Target, the hydrogenase expression/formation protein HypC from Sulfolobaceae: MEYDPYDIAHVGKIIEIQGEEARVDFNGIIRNVKISLVNAKVGDYVLVHAGYAIKVLNAEEVEEDLKNKLKSLLSD

Starting nanobody, numbered sequentially along the chain: QVQLQESGGGLVQAGGSLRLSCAASGNTFNIYVTGWYRQAPGKERELVASIYLYRYTNYADSVKGRFTISRDNAKNTVYLQMNSLKPEDTAVYYCAAFVLVIRISSGGVSELHPYWGQGTQVTVSS

A model of the two together, with the target as the first chain:
């Protein structure tokens, strides 16, 4: 492992919002995340770093990028 | 970091059904795509079905309408329900999980890191 774990951002889905905080689902693991830096709503996917949502994700763009990466990874 | 345990394979008659399970453990926080792949002797490994974090699903044309992929988030388990099985479905089925890694220092460039199960044999007899 050659990277700083604090350099890593995570993707999660907002399942509940109260004020400037949200409950975010990270693949079944639910955590409180501050959403004061973005305009997000319940059901949005967000990029989370250091306890803050820093970007609301466009699911179509993420999906297309991942399809391209999967093709590259599996092409031997 | 991620361990995958497959189960549910076996021998079944043509027209029958099997349900494969892929239980994920370890650092499952960022699994973004989980999929089933299969490899028959002398053939290349091929995608069968995949399920994304956003609940989008994808299927190989040869299995559409017969196979269904689903996810149980509480159990970190992905299932492949295989109905109307044919002898040509005979293969070793592999579960794969693709962990999304996004580094702030790279400006948010995303990478996928693969983890594979050991495979489970599915044999469909006529």
């Amino acid at each position: 492992m050659e990277y700083d774990p604090y350099d890593i951002a995570h993707v999660g889905k907002i399942i509940e919002i109260q004020g400037e905080e949200a409950r975010v689902d990270f693949n079944g693991i639910i955590r409180n995340v501050k959403i004061s830096l973005v305009n997000a709503k319940v059901g949005d996917y967000v990029l989370v770093h250091a306890g803050y949502a820093i970007k609301v994700l466009n699911a179509e763009e993420v999906e297309e990028d991942l399809k391209n990466k999967l093709k590259s990874l599996l092409s031997d | 970091q991620v361990q995958l345990q497959e189960s549910g394979g076996g021998l079944v008659q043509a027209g029958g059904s099997l349900r494969l399970s892929c239980a994920a453990s370890g650092n499952t926080f960022n699994i973004y795509v989980t999929g089933w792949y299969r490899q028959a002797p002398g053939k290349e490994r091929e995608l069968v079905a995949s399920i994304y974090l956003y609940r989008y699903t994808n299927y190989a044309d040869s299995v559409k309408g017969r196979f269904t992929i689903s996810r149980d988030n509480a159990k970190n388990t992905v299932y492949l329900q295989m109905n109307s099985l044919k002898p040509e479905d005979t293969a070793v089925y592999y579960c794969a999980a693709f962990v999304l890694v996004i580094r702030i220092s790279s400006g948010g460039v995303s990478e996928l890191h693969p983890y594979w199960g050991q495979g489970t044999q599915v044999t469909v007899s006529s």

All structures and binding effects described here come from computation, and none has been measured.

## Round 1

What do the binder edits Y52D in CDR2 and R103G in CDR3 do?

Result: Predicted binding is reduced. Tyr52 originally grazes target Lys67 and Leu70, and Arg103 rests against target Tyr3. The variant cannot be placed reliably, so its contacts offer no explanation. The starting design remains the parent sequence, which changes only when a variant improves on it.

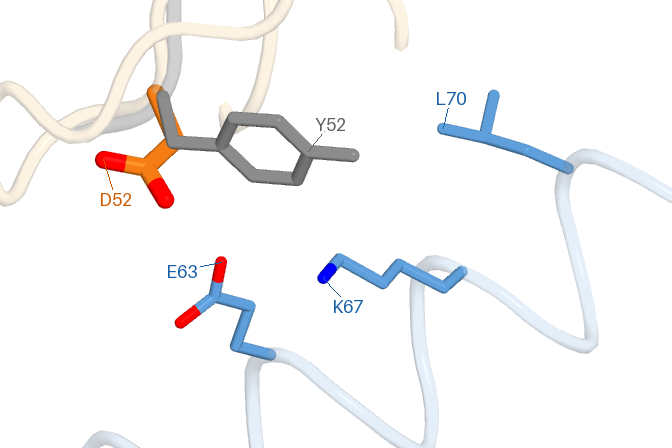
Y52D, laid onto the parent's pose near target Glu63, Lys67 and Leu70, with the old side chain gray, the new one orange and target residues blue. Only one of the repeated predictions is pictured each time, with dashes for its possible hydrogen bonds; the text follows the consensus of the predictions, so the two can differ.

## Round 2

How does the binder fare with Y32A in CDR1, Y56F in CDR2 and R103S in CDR3?

Result: It is a far better predicted binder and becomes the parent sequence. Ala32 keeps the tyrosine's contact with target Leu66 but leaves Val62, while Phe56 stays against target Glu63 and leaves Lys67. Ser103 trades contact with target Tyr3 for a hydrogen bond to Asp7, and binder Glu111 now bonds to that tyrosine. Smaller side chains may let the loops settle more comfortably, though no edit can be credited alone.

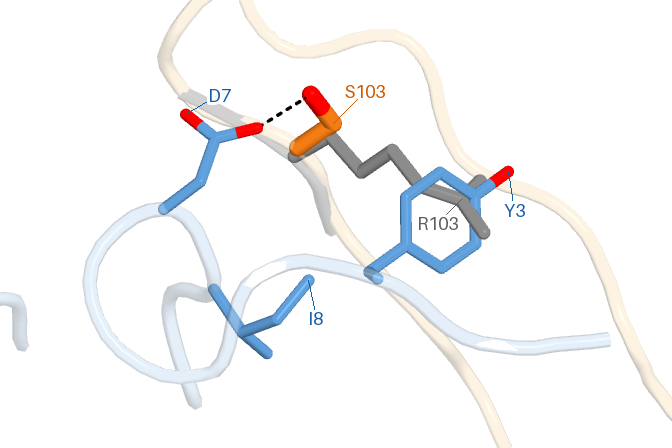
R103S beside target Tyr3, Asp7 and Ile8.

## Round 3

What follows from F29L and I31Y in CDR1, together with S110A in CDR3?

Result: Predicted binding is greatly reduced. Like the phenylalanine, Leu29 touches target His10, Phe26 and Ile29. Tyr31 gains a backbone hydrogen bond to target Asn27, while binder Thr28 loses its own. Ala110 lacks the hydroxyl that bonded to target Lys69 and bonds through its backbone instead. These modest shifts do not readily explain so large a drop.

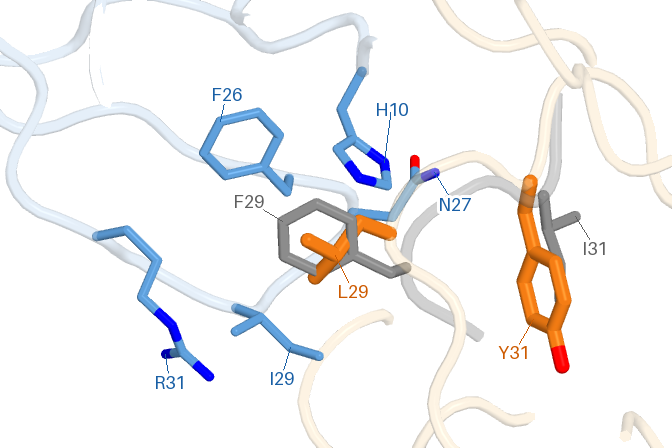
F29L and I31Y with target His10, Phe26, Asn27 and Ile29.

## Round 4

How do I31V in CDR1 and S110T in CDR3 compare with the parent sequence?

Result: The variant is a poorer predicted binder. Val31 only brushes target Asn27, as isoleucine does. Thr110 preserves the hydrogen bond to target Lys69 and also packs against it. The contacts leave the decline unexplained, showing that even conservative swaps can carry a cost.

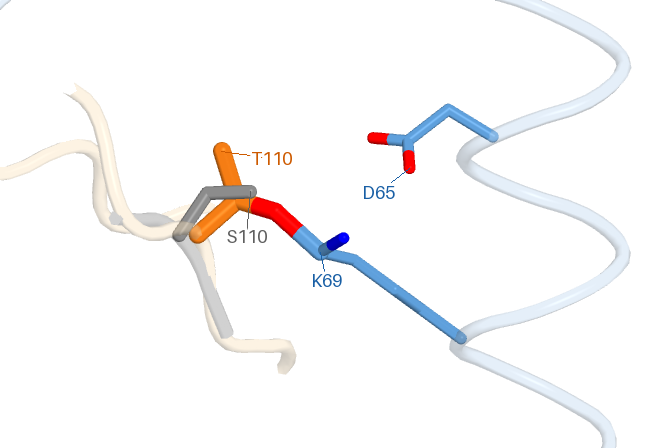
S110T near target Asp65 and Lys69.

## Round 5

What happens when CDR1 takes T28V and A32Y?

Result: Predicted binding is sharply reduced. Val28 retains the backbone hydrogen bond to target Asn27, despite lacking threonine's hydroxyl. The restored Tyr32 touches target Leu66, as alanine does, and also reaches Val11, bonding to its backbone. Binder Asn30, however, stops packing against target His10. The bulky ring may disturb the loop, or position 28 may need its polar group.

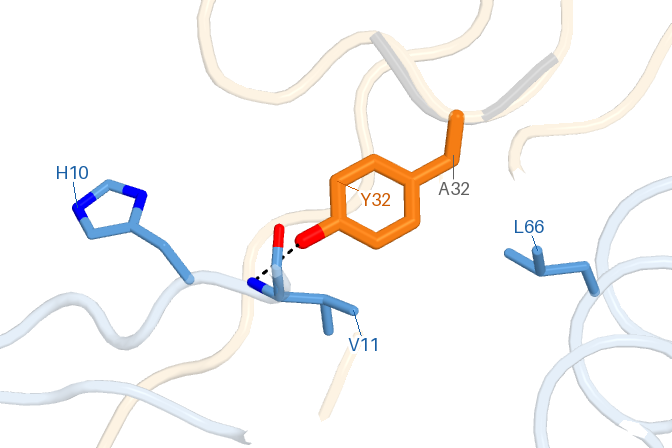
A32Y among target His10, Val11 and Leu66.

## Round 6

What is the effect of I104F and G108L, both in CDR3?

Result: Predicted binding is improved, and both edits enter the parent sequence. Phe104 keeps the backbone hydrogen bonds to target Asp7 and the contact with His49, while exchanging target Ala9 for Ile54. Where glycine had no lasting contact, Leu108 meets target Leu47. Covering more of these hydrophobic strand residues plausibly helps by shielding them from water.

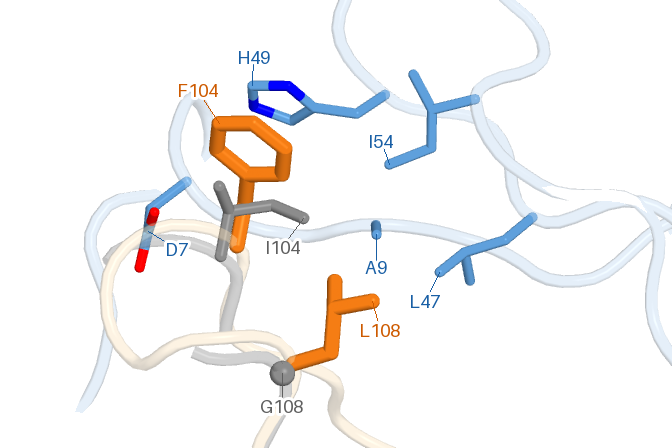
I104F and G108L with target Asp7, Ala9, Leu47, His49 and Ile54.

## Round 7

How does the binder respond to T28I and N30S in CDR1?

Result: It becomes a much poorer predicted binder. Ile28 loses threonine's backbone hydrogen bond to target Asn27 and makes no lasting contact. Ser30 leaves target His10, asparagine's partner, for Asn27 and Ile29. Binder Phe29 also comes away from target His10, Phe26 and Asn27, suggesting that the whole loop has slipped.

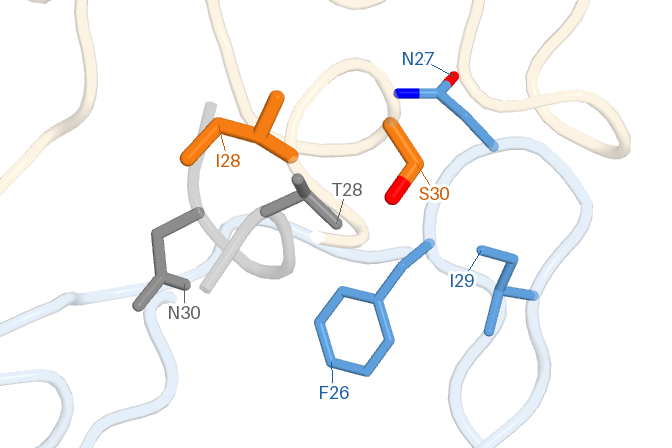
N30S and T28I near target Phe26, Asn27 and Ile29, with the old binder laid onto the new pose.

## Round 8

What comes of pairing Y54F in CDR2 with S103G in CDR3?

Result: Predicted binding is reduced. Tyr54 only skims target Tyr45, whereas Phe54 nestles against it and against target Ala59, Val62 and Glu63. Gly103 gives up serine's hydrogen bond to target Asp7. Glycine's flexibility may loosen CDR3, which would fit round 1, but neither round tests it alone.

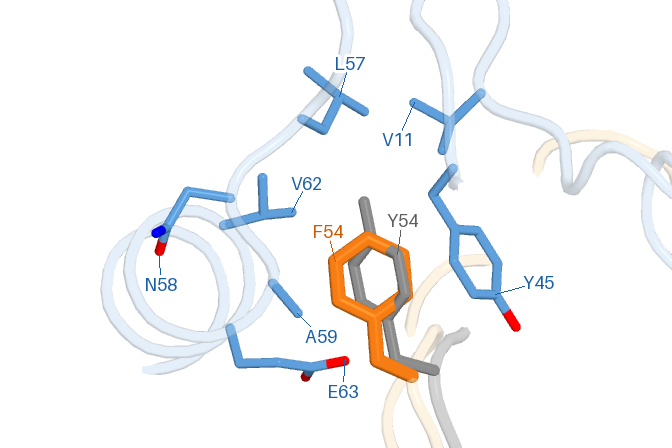
Y54F with target Tyr45, Ala59, Val62 and Glu63.

## Round 9

What if T28I and N30S in CDR1 are joined by Y52T in CDR2?

Result: This is a far poorer predicted binder than the parent sequence. The edits replace Thr28 and Asn30, which bond to target Asn27 and His10 respectively, and Tyr52, which lies against target Leu66 and Lys67. No dependable pose emerges to show the new contacts. Adding Y52T evidently does not rescue the pair from round 7.

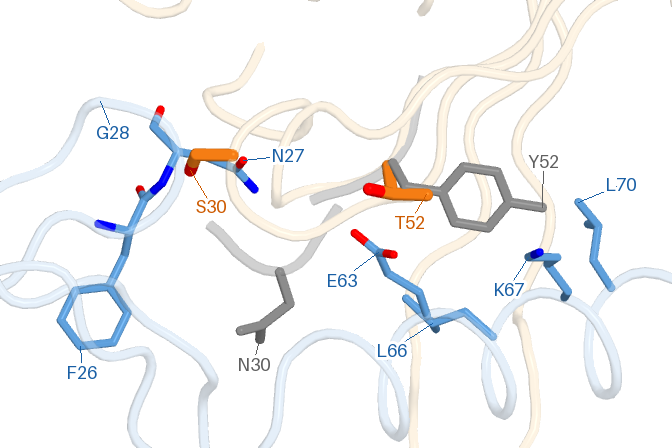
N30S and Y52T, laid onto the parent's pose near target Asn27, Glu63, Leu66 and Lys67.

## Round 10

Where do Y54N in CDR2 and I102F in CDR3 take the design?

Result: Predicted binding is strongly reduced. Position 54 swaps a faint contact with target Tyr45 for one with Gly28. Phe102 keeps isoleucine's backbone pairing and packing with target Ala9, and extends to Val11 and Leu47. Meanwhile, binder Phe29 and Ile31 lose their backbone bonds to target Asn27. The larger ring may shift the binder, though Asn54 could also contribute.

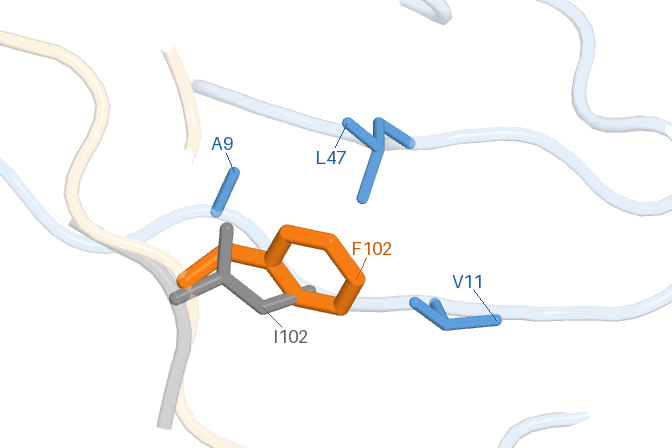
I102F against target Ala9, Val11 and Leu47.

## Round 11

What do R55E in CDR2 and F104I and S106R in CDR3 bring?

Result: Predicted binding is essentially unchanged, so the parent sequence stands. Position 55 stays clear of the target with either charge. Ile104 holds the backbone bonds to target Asp7 and returns from Ile54 to Ala9. Unlike serine, Arg106 reaches target Tyr3, bonding and packing with it for no evident net benefit.

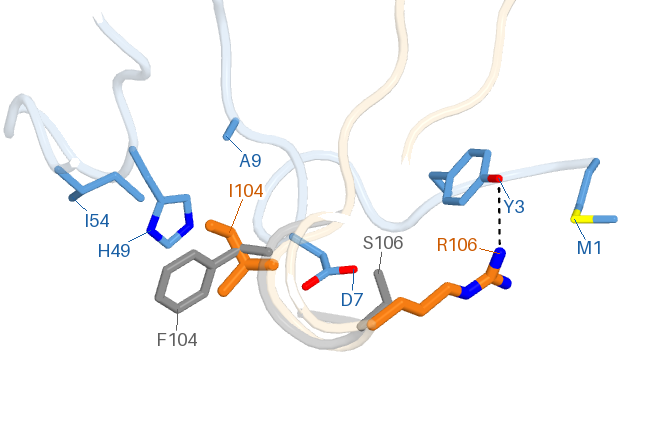
F104I and S106R with target Tyr3, Asp7, Ala9, His49 and Ile54.

## Round 12

How does the design do with F29S in CDR1 and H113L in CDR3?

Result: Predicted binding is about the same, and neither edit is kept. Ser29 retains contact with target Phe26 and the backbone bond to Asn27, but loses the ring's contacts with target His10 and Ile29. Leu113 only grazes target Tyr3, to which histidine hydrogen-bonds. Both original side chains therefore seem less important than their contacts suggest.

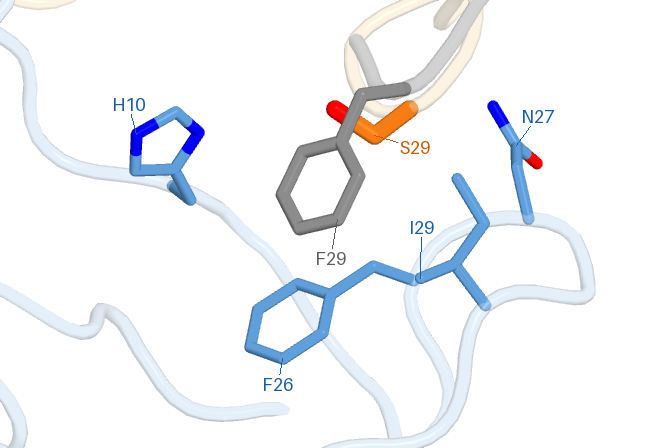
F29S beside target His10, Phe26, Asn27 and Ile29.

## Round 13

What happens with F98V and S105N in CDR3?

Result: The variant is a much poorer predicted binder. In the parent sequence, Phe98 covers Leu70, Leu73 and Leu74 on a target helix, and Ser105 hydrogen-bonds to target Asp7. The variant's placement is too uncertain to read. Valine may be too short to cover those leucines, although Asn105 could share the cost.

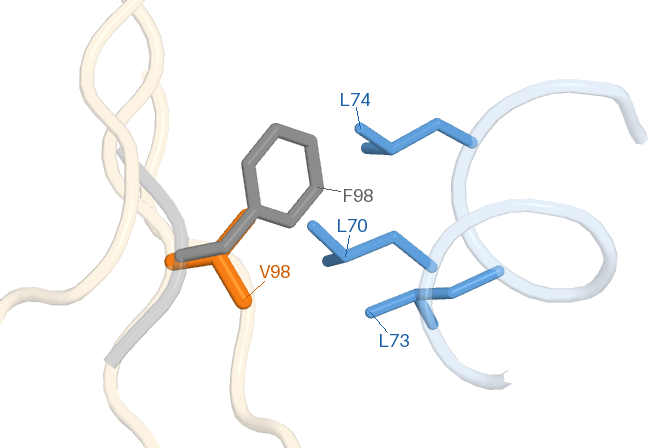
F98V near target Leu70, Leu73 and Leu74.

## Round 14

How does I102F behave alongside H113M, also in CDR3?

Result: Predicted binding is greatly reduced. Phe102 still pairs with the backbone of target Ala9, but its packing moves from that residue to Val11 and Leu47. Met113 loses histidine's hold on target Tyr3. Since round 12 tolerates losing that histidine, and round 10 also carries Phe102, the ring is the likelier cause.

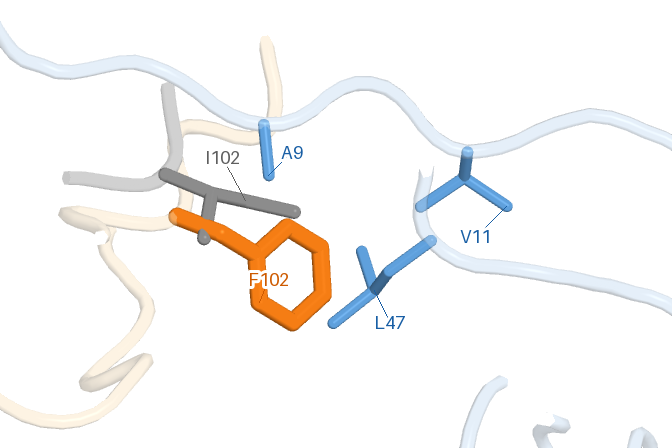
I102F with target Ala9, Val11 and Leu47.

## Round 15

What about N30S, Y52T and F104I, spread across all three CDRs?

Result: Predicted binding is roughly unchanged, and the parent sequence is retained. Ser30 maintains the hydrogen bond to target His10, with less packing. Thr52 leaves target Leu66 and Lys67 to bond with Glu63, and Ile104 again exchanges target Ile54 for Ala9. Tolerance of Ser30 and Thr52 here points to T28I as the probable liability in rounds 7 and 9. With Ile104 tolerated again, Leu108 may account for more of round 6's gain.

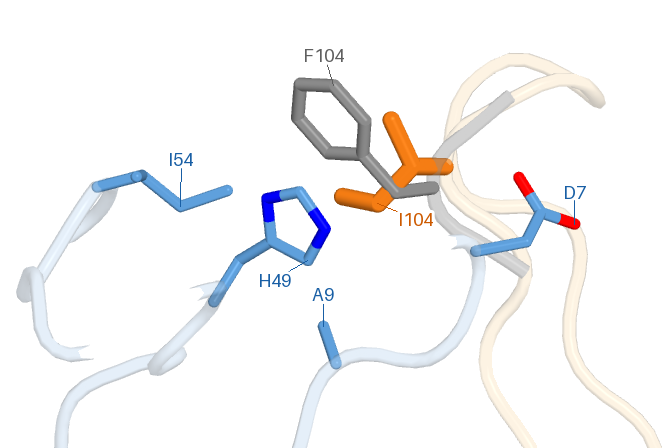
F104I among target Asp7, Ala9, His49 and Ile54.

## Round 16

What do S103L and E111Q do in CDR3?

Result: The variant is neither a better nor a poorer predicted binder and is set aside. Leu103 replaces the hydrogen bond to target Asp7 with packing against Tyr3. Gln111, like glutamate, stays at the fringe of target Lys69. Serine's bond thus appears replaceable, perhaps because leucine offers a contact of its own.

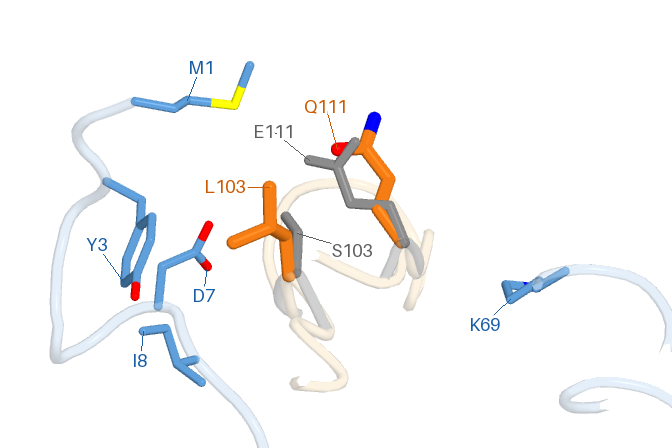
S103L and E111Q near target Tyr3, Asp7 and Lys69.

## Round 17

How do L53M in CDR2 and S105N in CDR3 fare?

Result: Predicted binding is reduced, so the parent sequence stays. Met53 touches target Val11 just as leucine does. Asn105 preserves serine's hydrogen bonds to target Asp7 and packs against it, while binder Phe104 stops doing so. Asparagine may crowd this spot, consistent with round 13, but its effect is not isolated.

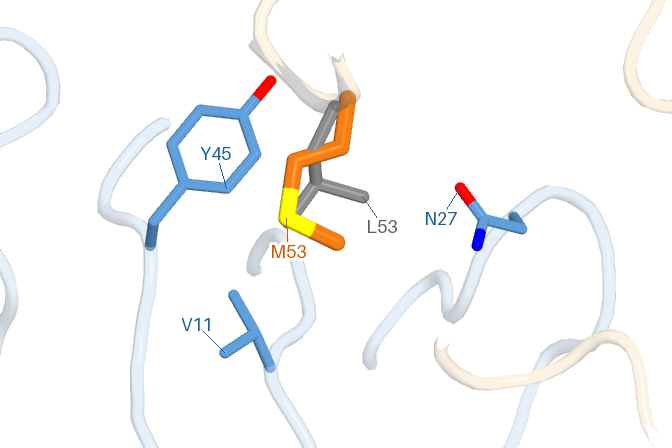
L53M near target Val11, Asn27 and Tyr45.

## What the target wants

The best design comes from round 6 and carries Y32A, Y56F, R103S, I104F and G108L. It is a far better predicted binder than the start, with a moderately confident modelled interface.

Final sequence: QVQLQESGGGLVQAGGSLRLSCAASGNTFNIAVTGWYRQAPGKERELVASIYLYRFTNYADSVKGRFTISRDNAKNTVYLQMNSLKPEDTAVYYCAAFVLVISFSSGLVSELHPYWGQGTQVTVSS

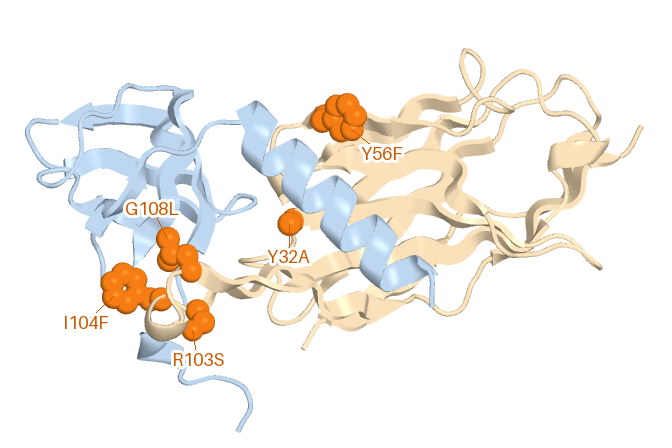
The final complex, with the target pale blue, the binder pale orange and side chains that differ from the start as orange spheres.

The predictions favor a CDR3 whose backbone pairs with target Asp7 and Ala9. On the binder, that goes with isoleucine at 102, isoleucine or phenylalanine at 104, and a small serine at 105. They also favor hydrophobic cover, with binder Leu108 against target Leu47 and binder Phe98 over target Leu70, Leu73 and Leu74. Binder Ser110 supplies a hydroxyl for target Lys69.

In CDR1, they favor polar Thr28 beside target Asn27, a hydrogen-bonding residue at 30 for target His10, and small Ala32 against target Leu66. Binder positions 29, 55 and 111 appear more forgiving.

The changes to avoid, inferred throughout from combined edits, are hydrophobic replacements at binder position 28, aromatic rings at 32 or 102, a short side chain at 98, glycine at 103 and asparagine at 105. Extra contacts alone do not reliably improve predicted binding to this target.